Shaping a nanobody against a LytTR domain

The target was a bacterial protein containing a LytTR family DNA-binding domain. Its site consisted mostly of strands and adjoining loops, where a hydrophobic patch lay among many charged side chains.

Target sequence: MDIQLICDESIRESIEKKLINKGFIINDKAAFVFYEKNYSEKKYIFAKDNDYNFSMLKFEDIIYFESDDKKTYVITEDTKLEVKEKLYELEKQLLLKNFFRINKSHIVNILKIHKIIPWIDSKLILEMDNGDKLSVTRTYNDNFKKRIGL

Starting nanobody: QVQLVESGGGSVQAGGSLRLSCVASGDTSSINEMGWFRQAPGKEREGVAALDIGSGRTYYADSVKGRFTVSLDNAKNTVYLQMNSLKPEDTALYYCAARSRVRSRRGHSTIELYWGQGTQVTVSA

Backbone model:
Amino acid sequence: MDIQLICDESIRESIEKKLINKGFIINDKAAFVFYEKNYSEKKYIFAKDNDYNFSMLKFEDIIYFESDDKKTYVITEDTKLEVKEKLYELEKQLLLKNFFRINKSHIVNILKIHKIIPWIDSKLILEMDNGDKLSVTRTYNDNFKKRIGL
Amino acid sequence: QVQLVESGGGSVQAGGSLRLSCVASGDTSSINEMGWFRQAPGKEREGVAALDIGSGRTYYADSVKGRFTVSLDNAKNTVYLQMNSLKPEDTALYYCAARSRVRSRRGHSTIELYWGQGTQVTVSA
Repeated sequence: MDIQLICDESIRESIEKKLINKGFIINDKAAFVFYEKNYSEKKYIFAKDNDYNFSMLKFEDIIYFESDDKKTYVITEDTKLEVKEKLYELEKQLLLKNFFRINKSHIVNILKIHKIIPWIDSKLILEMDNGDKLSVTRTYNDNFKKRIGL
Repeated sequence: QVQLVESGGGSVQAGGSLRLSCVASGDTSSINEMGWFRQAPGKEREGVAALDIGSGRTYYADSVKGRFTVSLDNAKNTVYLQMNSLKPEDTALYYCAARSRVRSRRGHSTIELYWGQGTQVTVSA
């Protein structure tokens, strides 16, 4: 059985060995996930405010994350700040939260979607609460519809 | 800002042809996709055809495949919809639509959508 393992790096090798010995195959694209309890309980993220400072941003205030030129940004109503995490790391941290990856470059807060605009070729365009419009690309479309109940 | 103006609508008998035109003006350099929607009275708006400007890839709704052709004249900033073998069920208000990739005031990428006012196509039996 293929599974995705999400756990703290300090225990990962030990847990992988146990799972493989039981006949599991570790696959980051698997349909089922073993998630370490309390792996990511926080409801906030730190973003770079300037060269010396970080701002704490509550997940409830985040509209979306964007990857651009190998950097990852968090967008709120009022700010665009860099975060240290990559989108694939954020996907793991946010797996059990109200966030969803909609294309290679964007993870959105589902609770900050204002409108869903059907586009040509069954694509969806999301208008976020700040007025920004983002595309749900074809690869992500079916899973997005399932996630939000369309 | 982008303005879209459609023309070429009208009345035609079933089996006939029409060609719709949509002229784009304003800041057209950021447009990366253009296409056509239609809406019949009491029905939802549906996508008909689209053209990706960079790749030239086209899309057609199943109901119009083989009958409609979308094309672009870059010199005139004009997208066309050639409609052949028209049927009464093609009767609708046809809208030109465009999609741009733009930068927000904070410098991140976003999408702008533009719509024309529509041109009526009526196909009689």

All structures and binding effects described here were predicted by computation, and none was measured in a laboratory. Residues are numbered sequentially along each chain, not by an antibody scheme.

At the start, the nanobody's F37, A50, Y59, A97, L113 and W115 gathered around target W119 and I120, while its long CDR3 reached target K133 and the loop around D78. Each step mutated the reference, meaning the best design so far.

1. With H to A at position 108 in CDR3, predicted binding was much stronger, and the mutant became the reference. The histidine had hydrogen-bonded to target Y64 and D132 and rested against I75 and K80. Alanine kept only the I75 contact, while binder R106 gained a salt bridge to target D132. A small side chain may have let the loop settle better, outweighing the lost bonds.

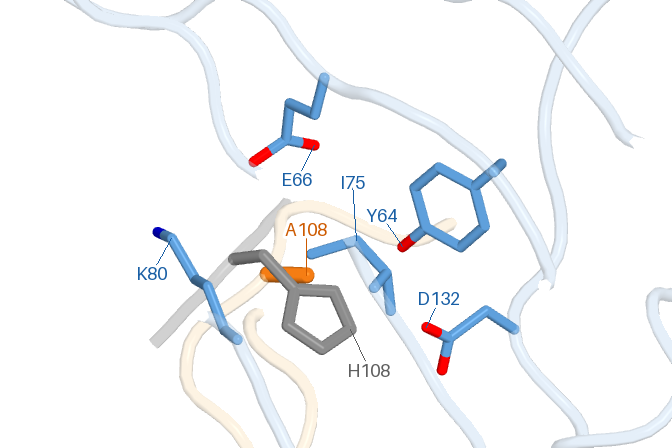
H to A at position 108, with the old side chain gray, the new one orange, and target residues including Y64, I75 and D132 blue. Dashes in these pictures mark polar contacts in a single prediction; the description keeps to bonds found in a majority of the models.

2. E to V at position 33 in CDR1 was expected to reduce affinity and was not kept. Glutamate had made a hydrogen bond to target W119 and a salt bridge to K123. Valine could form neither and found no lasting partner, which probably explained the loss.

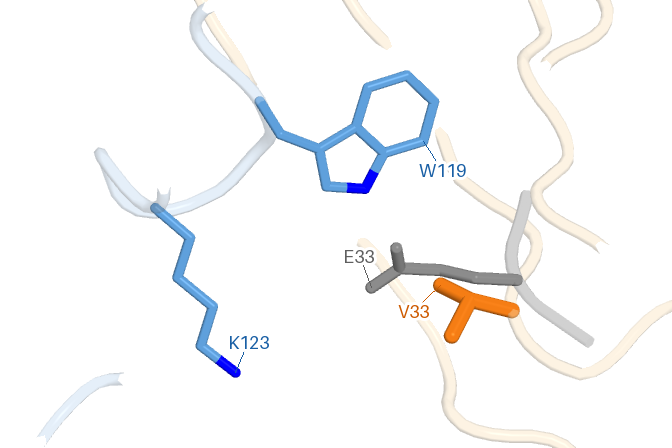
E to V at position 33, beside target W119 and K123.

3. R to L at position 106 and I to V at position 111 improved predicted binding, and both entered the reference. Leucine stayed against target D78 and T79 but gave up arginine's links to E77, N130 and D132. Valine kept the backbone hydrogen bond to target K133 and traded contacts with L134 and S135 for hydrophobic I125. Binder R105 and S109 gained hydrogen bonds, suggesting a better-seated loop, though neither mutation could be credited alone.

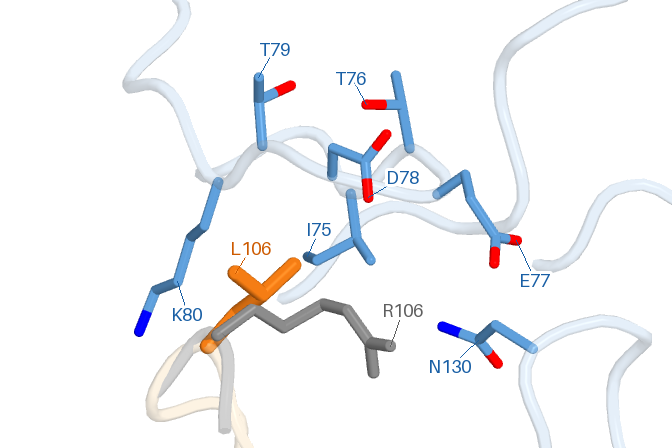
R to L at position 106, with target E77, D78, T79 and N130.

4. The design with Y to N at position 59 and R to Y at position 103 was predicted to bind worse and was dropped. In CDR2, asparagine still met target D121 but lost the old ring's contact with I120 and its hydrogen bond to S122. In CDR3, tyrosine could not replace arginine's salt bridge to target D68. Either loss could have been responsible.

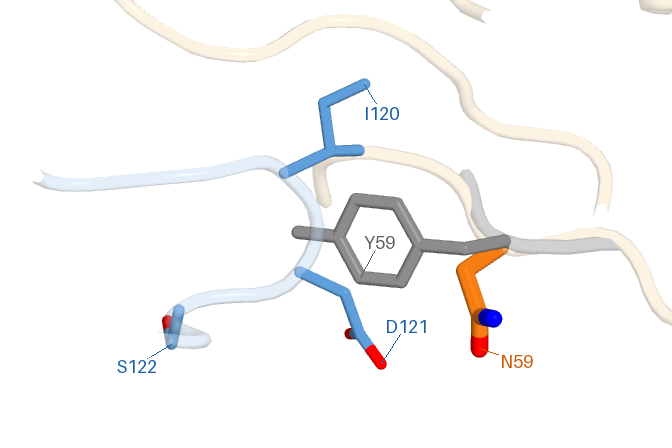
Y to N at position 59, near target I120, D121 and S122.

5. G to Y at position 107 with A to V at position 108 made predicted binding much weaker, so the reference stood. Tyrosine lay against target Y64 and I75, but glycine's backbone hydrogen bond to K80 disappeared. Valine lost alanine's contact with target Y64, and binder R103 lost its salt bridge to target D68. The added bulk may have displaced the loop.

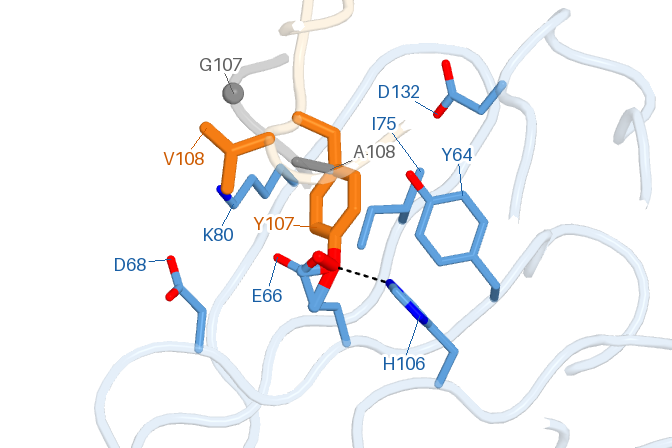
G to Y at position 107 and A to V at position 108, among target Y64, I75 and K80.

6. Predicted binding was greatly reduced by A to V at position 97 with V to R at position 111, and neither was kept. Residue 97 still touched target W119, although binder W115 no longer did. Arginine held the backbone bond to target K133 but lost valine's other contacts with I125 and K133. A long, charged side chain may have suited that spot poorly, or the larger residue 97 may have crowded its neighbors.

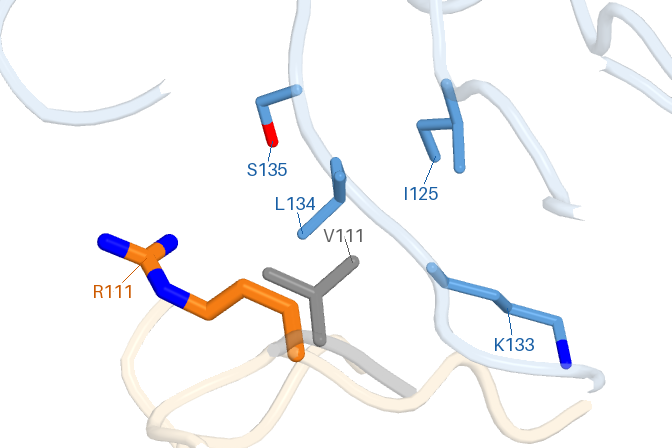
V to R at position 111, with target I125, K133, L134 and S135.

7. L to F at position 106 and G to T at position 107 were expected to reduce affinity sharply and were discarded. Phenylalanine added contacts with target I75 and K80, and its backbone took over glycine's bond to K80. Threonine met target Y64 and hydrogen-bonded to E66. However, binder R105 lost its hold on target E77 and D78, so the local gains perhaps came at the expense of the loop's overall fit.

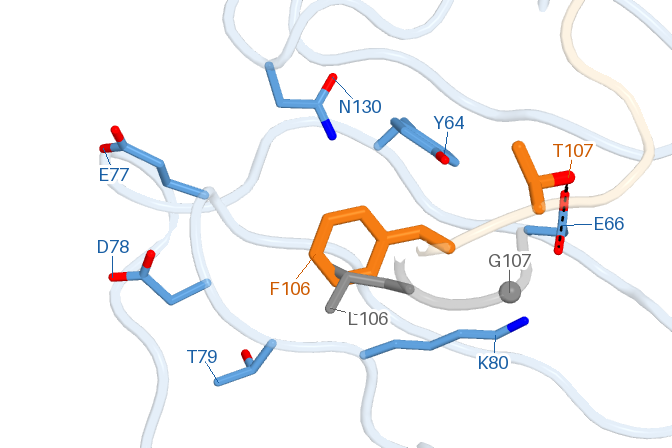
L to F at position 106 and G to T at position 107, near target Y64, E66, D78 and K80.

8. After E to D at position 33 and L to E at position 106, predicted binding was essentially unchanged, and the reference stayed. Aspartate preserved the hydrogen bond to target W119. Residue 106 left target D78 and T79 to sit by the like-charged D68, which lost its salt bridge with binder R103. New contacts from binder R99 to target I125 and S135 may have compensated.

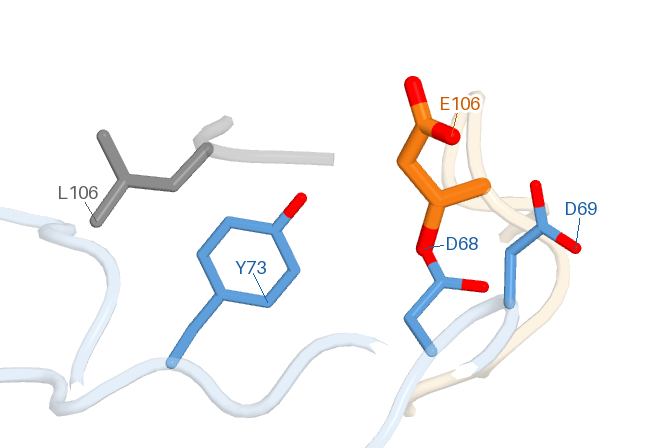
L to E at position 106, with the old binder laid onto the new pose beside target D68, D69 and Y73.

9. G to P at position 107 plus S to G at position 109 gave a design predicted to bind far worse, which was set aside. Backbone hydrogen bonds vanished at both positions, from 107 to target K80 and from 109 to target E66 and H106. Proline touched target D68 instead. Since proline restricts a backbone and glycine loosens it, either could have altered the loop's shape.

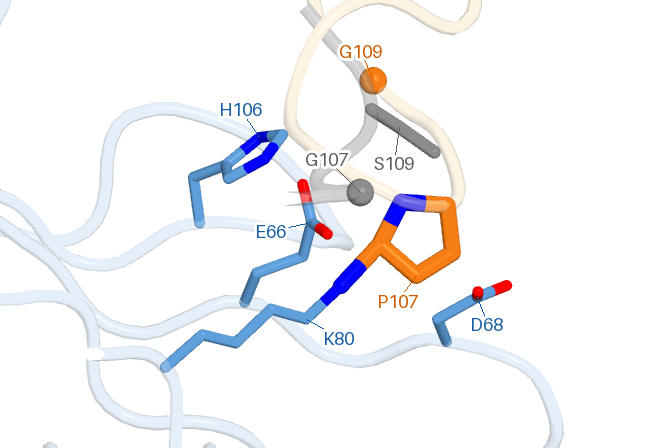
G to P at position 107 and S to G at position 109, with target E66, D68, K80 and H106.

10. With R to L at position 57 and G to R at position 107, predicted binding was much weaker, and the pair was rejected. Leucine removed a positive charge near target R138 but made no stable contact. The new arginine formed a salt bridge to target D132, yet the backbone bond to K80 was lost. Every replacement of binder G107 had fared badly, suggesting a need for glycine, although each came with a second mutation.

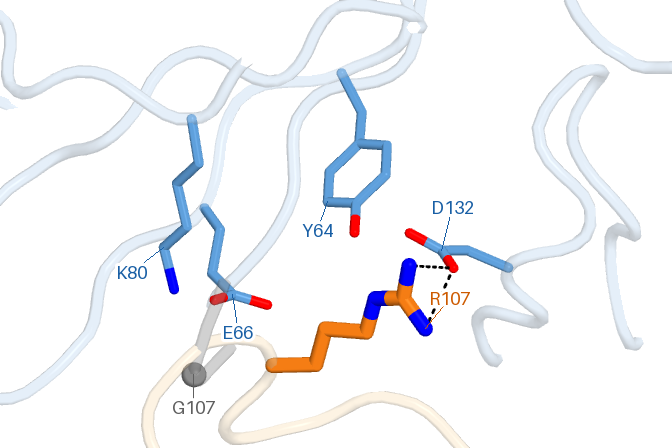
G to R at position 107, with the old binder laid onto the new pose near target Y64, E66, K80 and D132.

11. R to E at position 99 and S to N at position 104 were expected to enhance affinity, and both joined the reference. Arginine had touched target W119 but sat near positively charged K123, and glutamate turned that likely repulsion into a salt bridge. Asparagine hydrogen-bonded to target D132, which serine had only grazed. Binder E33 also gained a salt bridge to target R138. Either mutation could have contributed.

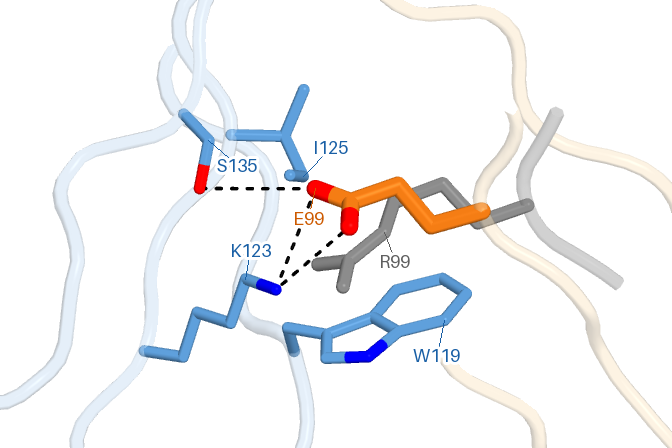
R to E at position 99, among target W119, K123, I125 and S135.

12. T to S at position 110 with V to Y at position 111 reduced predicted binding and was not carried forward. Serine gained a hydrogen bond to the backbone of target K133 but lost threonine's contact with L134. Tyrosine reached target S135 in place of I125 and L134. Poorer hydrophobic contact was a plausible cause.

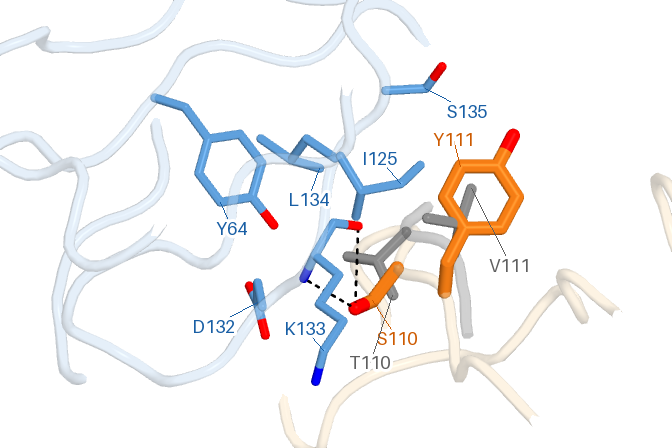
T to S at position 110 and V to Y at position 111, beside target I125, K133, L134 and S135.

13. On its own, V to A at position 111 made predicted binding weaker, so valine stayed. Alanine retained the backbone bond to target K133 but no longer reached I125 or L134, and binder A108 and S109 each lost a contact. This suggested that valine's branched side chain both filled the spot and steadied the loop.

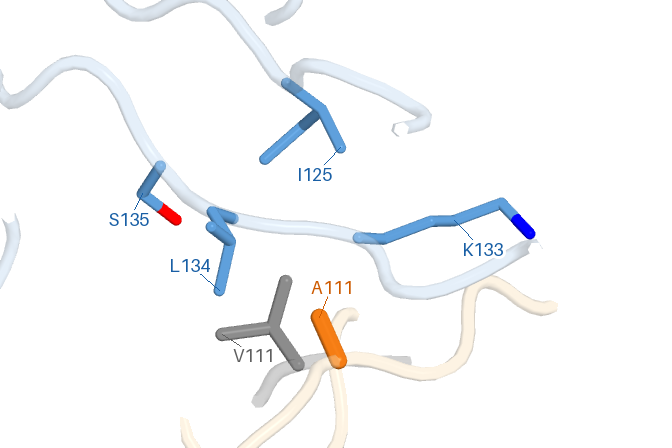
V to A at position 111, with target I125, K133, L134 and S135.

14. A to K at position 98 and N to S at position 104 left predicted binding about the same and were not adopted. Lysine, like alanine, only brushed target W119. Serine gave up the hydrogen bond to target D132 at little apparent cost, hinting that binder E99 had mattered more in step 11, though the accompanying lysine left this uncertain.

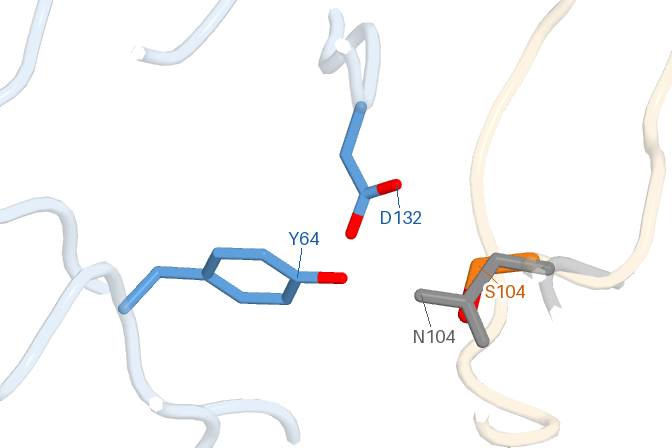
N to S at position 104, near target Y64 and D132.

15. Predicted binding was roughly unchanged by R to S at position 101 with S to R at position 109, and the reference was retained. Neither residue at 101 engaged the target consistently. Arginine at 109 kept the backbone bonds to target E66 and H106 and added a salt bridge to D68. The contacts did not explain why this brought no gain.

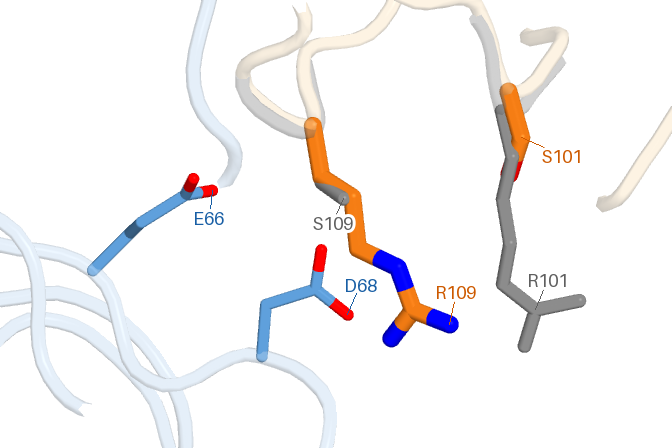
R to S at position 101 and S to R at position 109, with target E66 and D68.

The best design came from step 11 and was predicted to bind far better than the start, with a confidently modelled interface. It carried R to E at position 99, S to N at position 104, R to L at position 106, H to A at position 108 and I to V at position 111.

Final nanobody: QVQLVESGGGSVQAGGSLRLSCVASGDTSSINEMGWFRQAPGKEREGVAALDIGSGRTYYADSVKGRFTVSLDNAKNTVYLQMNSLKPEDTALYYCAAESRVRNRLGASTVELYWGQGTQVTVSA

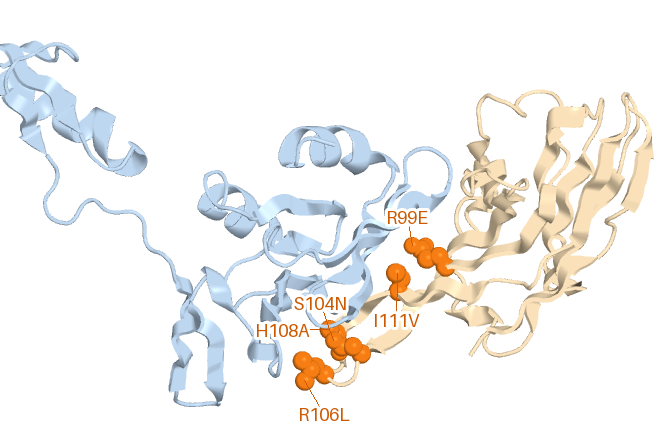
The final complex, with the target pale blue, the binder pale orange and the side chains that differ from the start as orange spheres.

Overall, the predictions favored a binder that surrounded target W119 and I120 with nonpolar and aromatic residues, including F37, A50, A97, L113 and W115, and placed acidic side chains at 33 and 99 near target K123. Along CDR3, they favored glycine at 107 and a small residue at 108, with backbone hydrogen bonds from 107, 109 and 111 to the target's strands. Binder position 111 did best with a medium-sized hydrophobic side chain, valine, against target I125 and L134. On weaker evidence from paired mutations, binder Y59 and R103 were worth keeping, while 104 and 106 allowed some variety. The changes to avoid were removing the acid at 33, putting a very small or large residue at 111, and adding bulk at 107 and 108, even when it offered new contacts.